Client: The target is a cytoplasmic protein, possibly a single domain of it, with this sequence: MHVISRAPFDAATNQFPNQAVALADLYRVIKREMYATPEDMKKRFPSLDRMKYREKWWVIDIGGGHLRVMFFADFERGKIFIKHITSHAEYDRLTEYYRRNKE

My starting binder is a nanobody: QVQLQESGGGLVQAGGSLRLSCAASGTIISKAFNGWYRQAPGKEREFVAAITKGGKTHYADSVKGRFTISRDNAKNTVYLQMNSLKPEDTAVYYCAVIAFFASGEVIELYWGQGTQVTVSS

Predicted structure:
């Protein structure tokens, strides 16, 4: 997939240094592989789930569930736009924000 | 090509000290994330210590105050000073380097072969 961009991974490596290897593995895998459908991606990442309040937004868990990676995906064009890489607690807060700001 | 060579492992009694070294070639460690991980028999590889490209350090709770990560940029080498060693520190210790390449927005991950640390009671 074409991943846009590396900057969220660089920032998350500094914020969560104990998850740096999991972040590097995630970035390298998604950049190298192509997923034609969400189901193809879910085979690779079983935790893949839709976000309720944003169309075409997805979330995966990494680092044994310590981090949530939120992204927009265009499977037809093979593009992934990383939106947030957060802790579990910050993910809950962002989910609440998007619930209040859906339209 | 990137190569990482760990050294400094061995057998030590509880309360003793060891210094691990990870000599890197083919990458510049001052521009990279550098970490130490360890794996005990029958367990998953676990985080021990890290130093970011900005020089910020981070430690697993189990080693805080006992272990110190550092690097010597002139020697392109990362160190792990391990003091007050305990039997539960017994593991194979691995050096990890994460290199960030601006061209092509690339992240590469490199592992060393590992060095055994055995702490006897």
């Amino acid at each position: 997939m074409h991943v846009i961009s590396r900057a969220p991974f660089d920032a998350a490596t500094n914020q969560f240094p104990n998850q740096a290897v999991a972040l590097a593995d995630l970035y390298r895998v998604i950049k190298r592989e192509m997923y034609a459908t969400p189901e193809d991606m879910k085979k690779r990442f079983p935790s893949l789930d839709r976000m309720k309040y944003r169309e075409k937004w997805w979330v995966i868990d990494i680092g044994g569930g310590h981090l949530r990676v939120m992204f927009f995906a265009d499977f037809e064009r093979g593009k992934i736009f990383i939106k947030h890489i957060t802790s579990h607690a910050e993910y809950d807060r962002l989910t609440e924000y998007y619930r209040r700001n859906k339209e | 090509q990137v190569q990482l060579q760990e050294s400094g492992g061995g057998l030590v009694q509880a309360g003793g000290s060891l210094r691990l070294s990870c000599a890197a070639s083919g990458t510049i460690i001052s521009k990279a994330f550098n970490g130490w991980y360890r794996q005990a028999p029958g367990k998953e590889r676990e985080f021990v210590a890290a130093i970011t490209k900005g020089g910020k350090t981070h430690y697993a709770d189990s080693v805080k105050g006992r272990f110190t990560i550092s690097r010597d940029n002139a020697k392109n080498t990362v160190y792990l000073q391990m003091n007050s060693l305990k039997p539960e520190d017994t593991a194979v210790y691995y050096c990890a380097v994460i290199a960030f390449f601006a061209s092509g927005e690339v992240i590469e991950l490199y592992w060393g072969q590992g060095t055994q640390v055995t702490v006897s009671s």

How does it sit on the target?

Consultant: It covers a mostly helical surface. Numbering sequentially along each chain, its CDR3 loop places Phe100 against target Arg6, Asp10 and Thr13, and Ile107 against target Arg6, Ala24 and Tyr27. The loop's backbone hydrogen-bonds to target Arg6, Tyr27 and Lys31. Binder Phe33, Ile98, Leu109 and several framework residues cover a patch around target Pro17, Ala20 and Val21. Every structure here, like every gain, loss or tie, is computed rather than measured.

Client: The first step is p.Val106Thr in CDR3, where the valine's backbone bonds to target Arg6. What happens?

Consultant: It is computed to be favorable and enters the parent sequence, the running best on which each step builds. Threonine keeps the same backbone bond, so the contacts do not explain the gain.

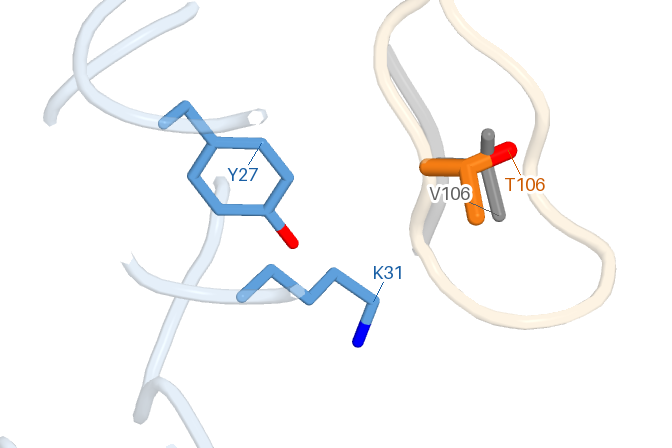
Binder p.Val106Thr near target Tyr27 and Lys31, with the old side chain gray, the new one orange and target residues blue. Dashes in these pictures mark polar contacts in a single prediction; the description keeps to bonds found in a majority of the models.

Client: What about p.Gly54Asn? That CDR2 glycine has no steady partner on the target.

Consultant: The computed effect is about neutral, so the parent sequence keeps glycine. Asparagine finds no lasting contact either, which probably explains the tie.

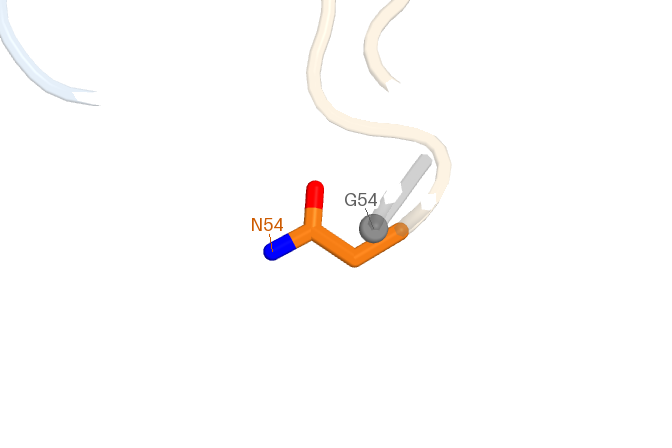
Binder p.Gly54Asn, with no target residue near enough to draw.

Client: And p.Gly54Asn/p.Phe100Val? The glycine is free of the target, while the phenylalanine now rests on target Asp10 and Thr13.

Consultant: That pair is computed to be strongly unfavorable and is dropped. Binder Asn54 stays unengaged, Val100 meets only target Arg6, and CDR3 loses backbone bonds to target Arg6 and Lys31. Since asparagine alone is neutral, valine is the likely cause; the ring may brace the loop.

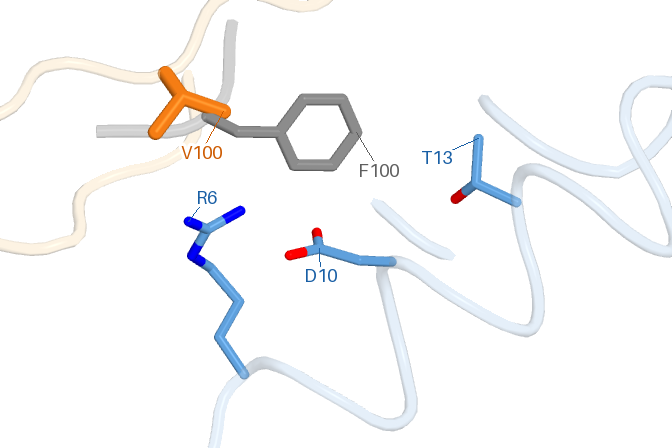
Binder p.Phe100Val beside target Arg6, Asp10 and Thr13.

Client: Next is p.Gly54Asn/p.Ile107Met, changing that same glycine and the isoleucine lying against target Arg6, Ala24 and Tyr27.

Consultant: This step is computed to be favorable, and both mutations join the parent sequence. Methionine keeps those neighbors and also reaches target Phe9. Binder Asn54 now hydrogen-bonds to target Asn14, and binder Lys53 forms a salt bridge with target Asp10, though it also nears the like-charged target Arg6. A flexible, unbranched side chain may fit better at 107, but the newly engaged asparagine could share the credit.

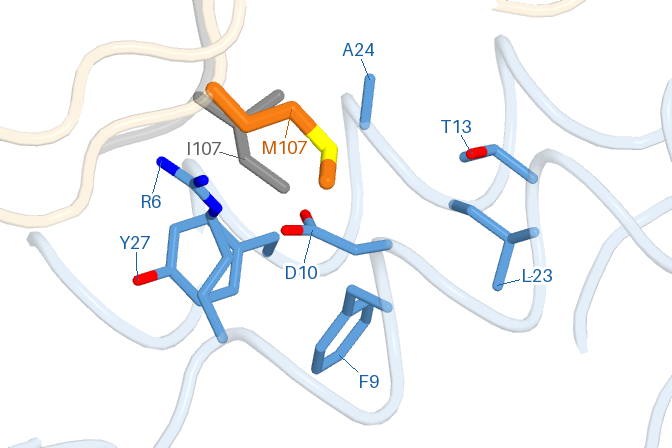
Binder p.Ile107Met among target Arg6, Phe9, Ala24 and Tyr27.

Client: How does p.Phe33Gln/p.Leu109Gly fare? The CDR1 phenylalanine covers target Pro17 and Ala20, and the CDR3 leucine touches target Val21.

Consultant: It is computed to be very unfavorable, and the parent sequence stands. The nanobody can no longer be placed reliably. Stripping hydrophobic cover from this patch is a plausible cause, though the two effects cannot be separated.

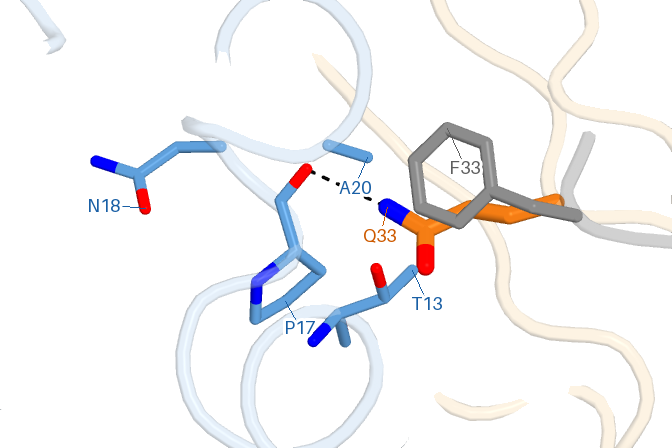
Binder p.Phe33Gln near target Thr13, Pro17, Asn18 and Ala20.

Client: Consider p.Thr106Glu/p.Leu109Asn. The threonine's backbone bonds to target Arg6, and the leucine sits on target Val21.

Consultant: Computed to be strongly unfavorable, this pair is set aside. No dependable arrangement of the complex emerges. Polar asparagine may be a poor partner for the target valine, and the added negative charge could also matter.

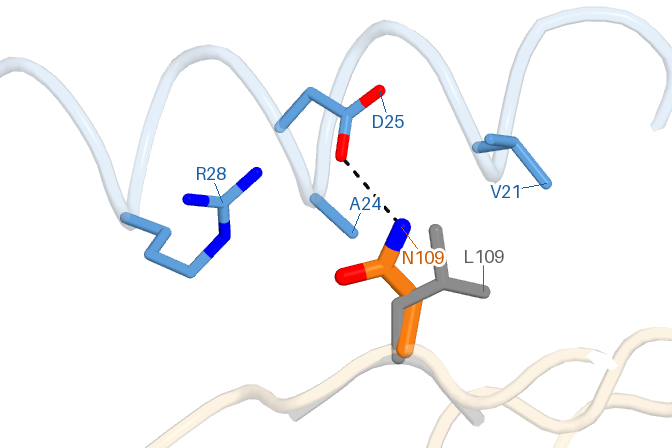
Binder p.Leu109Asn near target Val21, Ala24, Asp25 and Arg28.

Client: What of p.Phe101Arg/p.Thr106Asn? Both CDR3 residues hold target Arg6 through their backbones.

Consultant: The result is computed to be unfavorable, so neither is kept. Both backbone bonds survive, and the new asparagine bonds to target Lys31, but binder Thr52 and Asn54 lose their hydrogen bonds to target Asn14. Another positive charge near target Arg6 may be unwelcome.

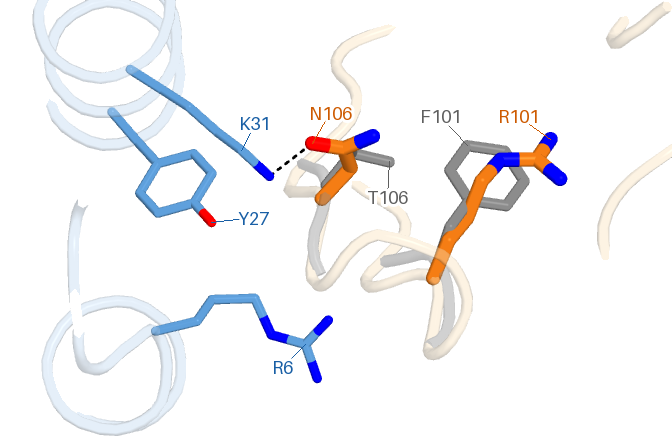
Binder p.Phe101Arg/p.Thr106Asn with target Arg6, Tyr27 and Lys31.

Client: Then comes p.Phe100Thr/p.Met107Trp. Here the phenylalanine contacts target Arg6 and Asp10, and the methionine target Arg6, Phe9, Ala24 and Tyr27.

Consultant: This is computed to be unfavorable by a wide margin and is discarded. Tryptophan adds target Thr13 and Leu23 as neighbors and bonds to target Asp10, but threonine only grazes target Arg6, and binder Asn54 leaves target Asn14. The extra bulk may shift the binder, or simply fail to make up for the missing ring.

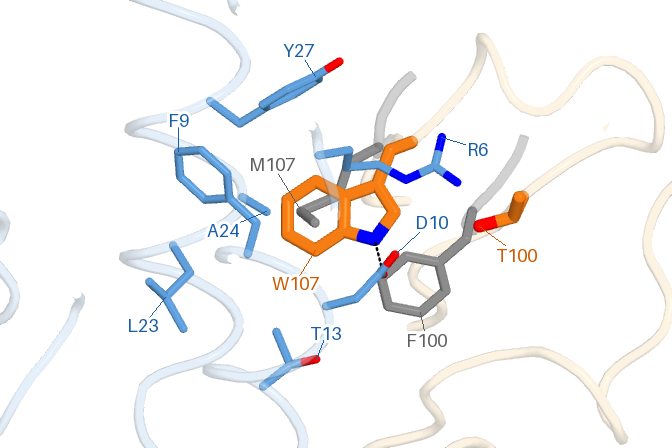
Binder p.Phe100Thr/p.Met107Trp among target Arg6, Phe9, Asp10, Thr13, Leu23 and Tyr27.

Client: And p.Lys53Val/p.Leu109Phe? The CDR2 lysine pairs with target Asp10 near target Arg6, while the leucine meets target Val21.

Consultant: The parent sequence stays, because this step is computed to be highly unfavorable. The binder's position becomes uncertain. Losing the salt bridge or crowding the target valine with a rigid ring could each be responsible.

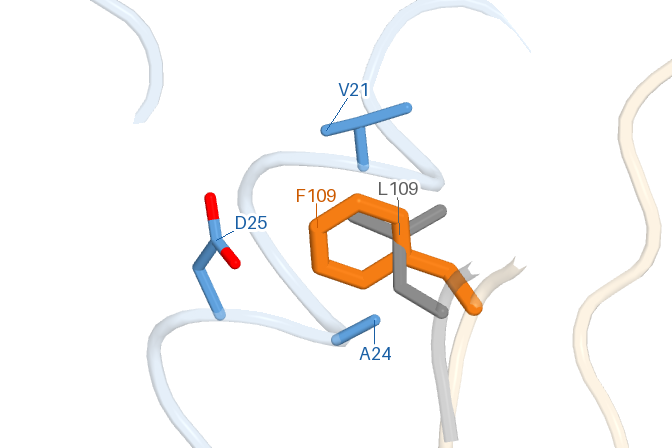
Binder p.Leu109Phe beside target Val21, Ala24 and Asp25.

Client: How about p.Glu105Gly/p.Thr106Asp in CDR3? The glutamate's backbone bonds to target Tyr27 and Lys31, the threonine's to target Arg6.

Consultant: It is computed to be unfavorable and goes no further. Aspartate gains a salt bridge with target Lys31, but those backbone bonds disappear, and glycine merely brushes target Arg6. Glycine may leave this stretch too flexible to hold its shape.

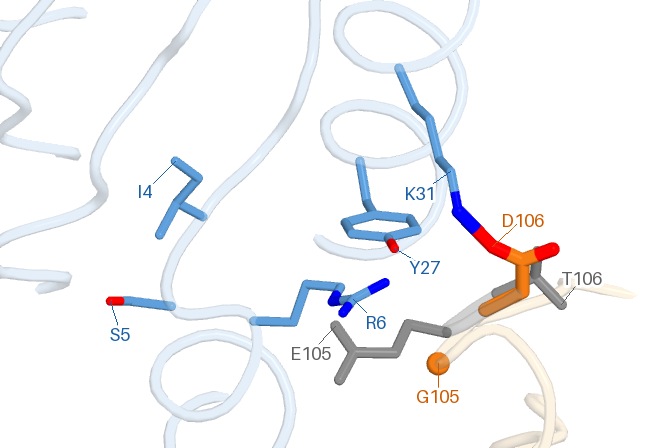
Binder p.Glu105Gly/p.Thr106Asp near target Arg6, Tyr27 and Lys31.

Client: Take p.Phe33Tyr/p.Thr52Ile. The phenylalanine lies on target Pro17 and Ala20; the CDR2 threonine touches target Pro17 and hydrogen-bonds to target Asn14.

Consultant: Together they are computed to make little difference, and neither is adopted. Tyrosine adds a hydrogen bond to the backbone of target Pro17. Isoleucine keeps its neighbors but lacks the hydroxyl to bond to target Asn14; binder Asn54 loses its bond there too, and binder Lys53 its salt bridge. Gains and losses may cancel.

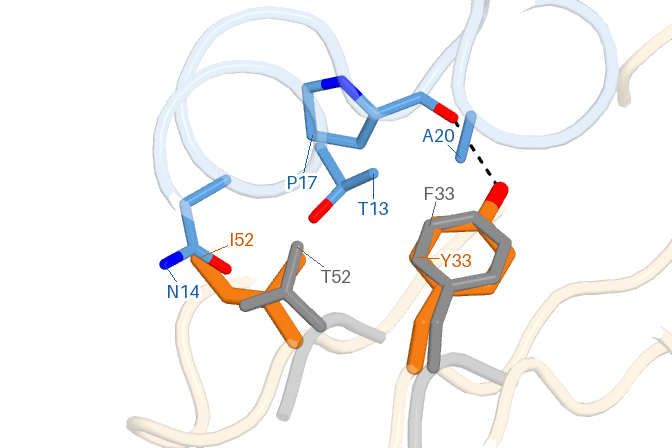
Binder p.Phe33Tyr/p.Thr52Ile with target Thr13, Asn14, Pro17 and Ala20.

Client: What does p.Ile98Ser/p.Thr106Ser do? The CDR3 isoleucine rests against target Ala20 and Ala24, and the threonine has its backbone bond to target Arg6.

Consultant: That step is computed to be sharply unfavorable and is left behind. There is no trustworthy placement to inspect. Small, polar serine at 98 would cover the alanines poorly, although the other mutation may contribute.

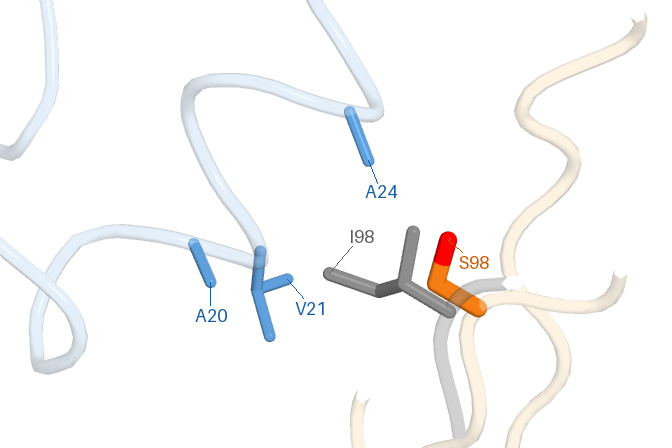
Binder p.Ile98Ser facing target Ala20, Val21 and Ala24.

Client: Now p.His58Ala/p.Phe100Val. The CDR2 histidine touches target Pro17 and Asn18, the phenylalanine target Arg6 and Asp10.

Consultant: The combination is computed to be strongly unfavorable, leaving the parent sequence as it is. Alanine retains only target Pro17, and valine only target Arg6. CDR3 again loses backbone bonds to target Arg6 and Lys31, supporting the idea that the ring at 100 braces the loop.

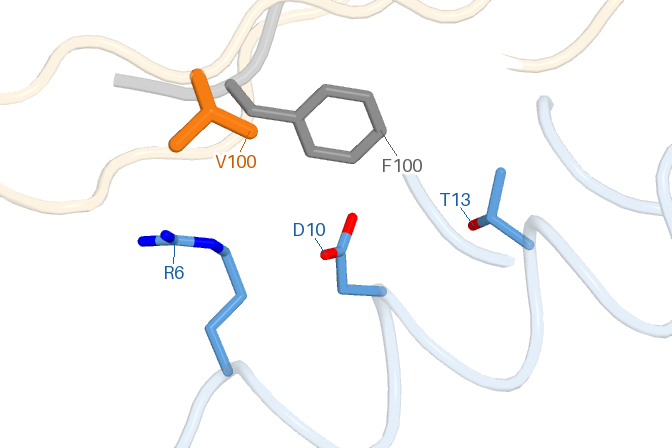
Binder p.Phe100Val with target Arg6, Asp10 and Thr13.

Client: And p.Phe100Tyr/p.Thr106Asp, changing that ring on target Arg6 and Asp10 along with the threonine whose backbone holds target Arg6?

Consultant: It is computed to be very unfavorable and is not retained. Tyrosine keeps the ring's contacts, and aspartate adds a hydrogen bond to target Tyr27 and a salt bridge with target Lys31. However, binder Gly104 trades its bond to target Lys31 for one to target Arg6. The contacts hardly explain so large a drop; burying new polar groups may be costly.

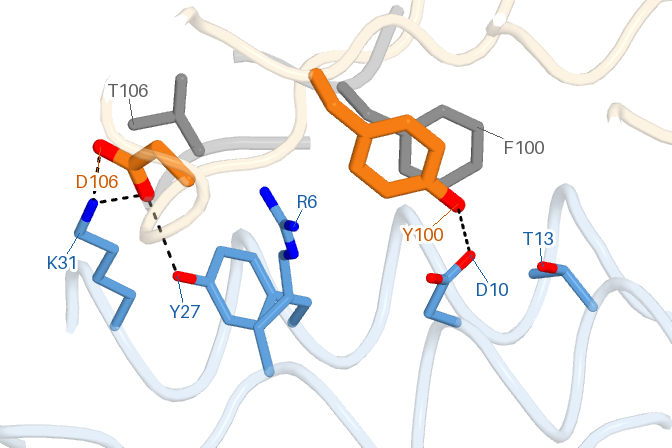
Binder p.Phe100Tyr/p.Thr106Asp near target Arg6, Asp10, Thr13, Tyr27 and Lys31.

Client: What about p.Phe33Tyr/p.Phe101Tyr? The first covers target Pro17 and Ala20, and the second bonds to target Arg6 through its backbone.

Consultant: This pair is computed to be favorable, and both tyrosines enter the parent sequence. Binder Tyr33 keeps its neighbors and bonds to the backbone of target Pro17, which framework Phe47 of the binder now also touches. Binder Tyr101 keeps the same backbone bond. The new hydrogen bond may pay off with CDR2 intact, but neither mutation is tested alone.

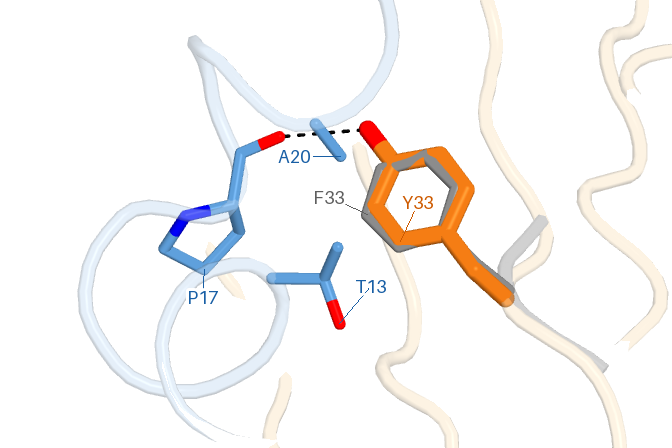
Binder p.Phe33Tyr beside target Thr13, Pro17 and Ala20.

Client: Next is p.Thr52Leu/p.Phe100Val. The threonine bonds to target Asn14 and touches target Pro17; the phenylalanine now spans target Arg6, Asp10 and Thr13.

Consultant: Neither is carried forward, as the step is computed to be highly unfavorable. Leucine contacts only target Pro17, valine only target Arg6, and binder Lys53 loses its salt bridge. Valine's earlier showing makes it a suspect, perhaps compounded by the lost hydroxyl at 52.

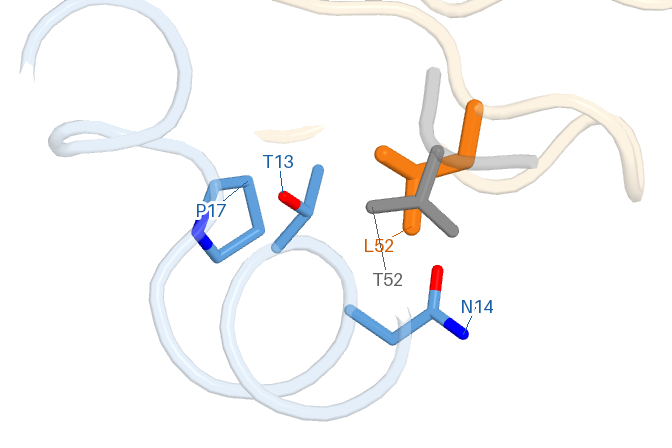
Binder p.Thr52Leu near target Thr13, Asn14 and Pro17.

Client: How does p.Tyr33Pro/p.Glu108Asp fare? The tyrosine engages target Pro17 and Ala20, while the CDR3 glutamate has no persistent contact.

Consultant: It is computed to be strongly unfavorable and is dropped. The prediction settles on no clear binding geometry. Proline removes both the aromatic ring and its hydroxyl and may distort CDR1, though aspartate's share is unknown.

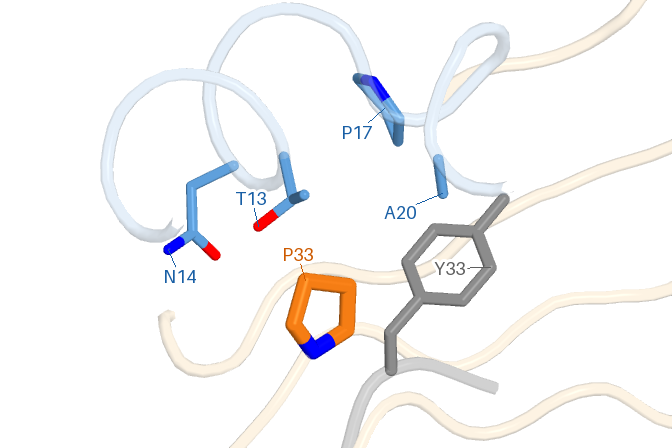
Binder p.Tyr33Pro near target Thr13, Asn14, Pro17 and Ala20.

Client: And p.Ile98Val/p.Phe100Tyr? The isoleucine meets target Ala20 and Ala24, the phenylalanine target Arg6, Asp10 and Thr13.

Consultant: These are computed to be unfavorable by a large margin and are not kept. Valine loses target Ala20 and tyrosine loses target Thr13, although binder Tyr33 picks up that threonine and binder Glu108 pairs with target Arg28. The fit here seems too exact even for conservative replacements.

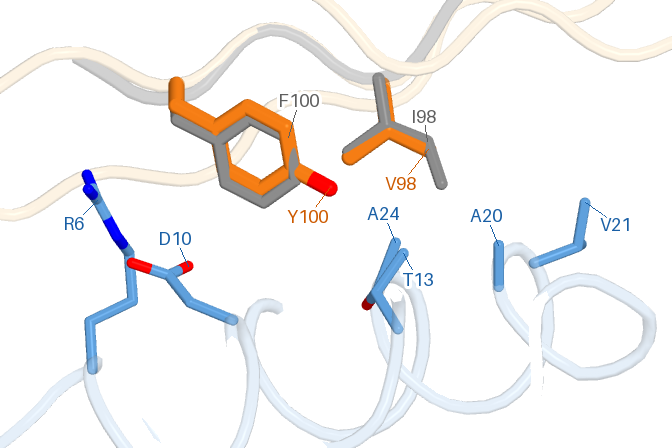
Binder p.Ile98Val/p.Phe100Tyr with target Arg6, Asp10, Thr13, Ala20 and Ala24.

Client: Which design comes out best overall?

Consultant: The one carrying p.Phe33Tyr/p.Gly54Asn/p.Phe101Tyr/p.Val106Thr/p.Ile107Met. It is computed to be far more favorable than the start, with a confidently predicted interface. Its sequence is: QVQLQESGGGLVQAGGSLRLSCAASGTIISKAYNGWYRQAPGKEREFVAAITKNGKTHYADSVKGRFTISRDNAKNTVYLQMNSLKPEDTAVYYCAVIAFYASGETMELYWGQGTQVTVSS

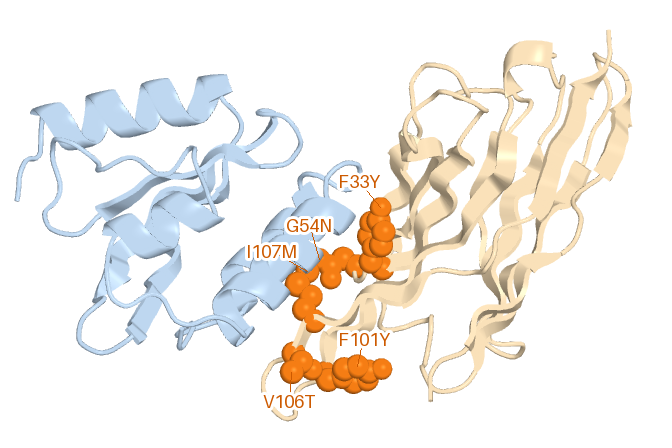
The final complex, with the target pale blue, the binder pale orange and side chains differing from the start as orange spheres.

Client: So what does this target want from a binder?

Consultant: The predictions favor a CDR3 whose backbone bonds to target Arg6, Tyr27 and Lys31, supported by closely fitted hydrophobic side chains: binder Phe100 over target Arg6, Asp10 and Thr13, flexible Met107 reaching target Phe9, Ile98 on target Ala20 and Ala24, and Leu109 on target Val21. They prefer threonine to valine at binder position 106. Alongside, they favor an aromatic residue at binder position 33, with tyrosine able to bond to target Pro17, and a polar CDR2, with Thr52 and Asn54 at target Asn14 and Lys53 at target Asp10.

They argue against shrinking binder Phe100. More tentatively, since these mutations come in pairs, they discourage adding a hydroxyl there, shortening binder Ile98, replacing binder Leu109, removing the aromatic ring at 33 or placing glycine at 105. Extra contacts alone, such as a salt bridge to target Lys31, do not ensure better predicted binding.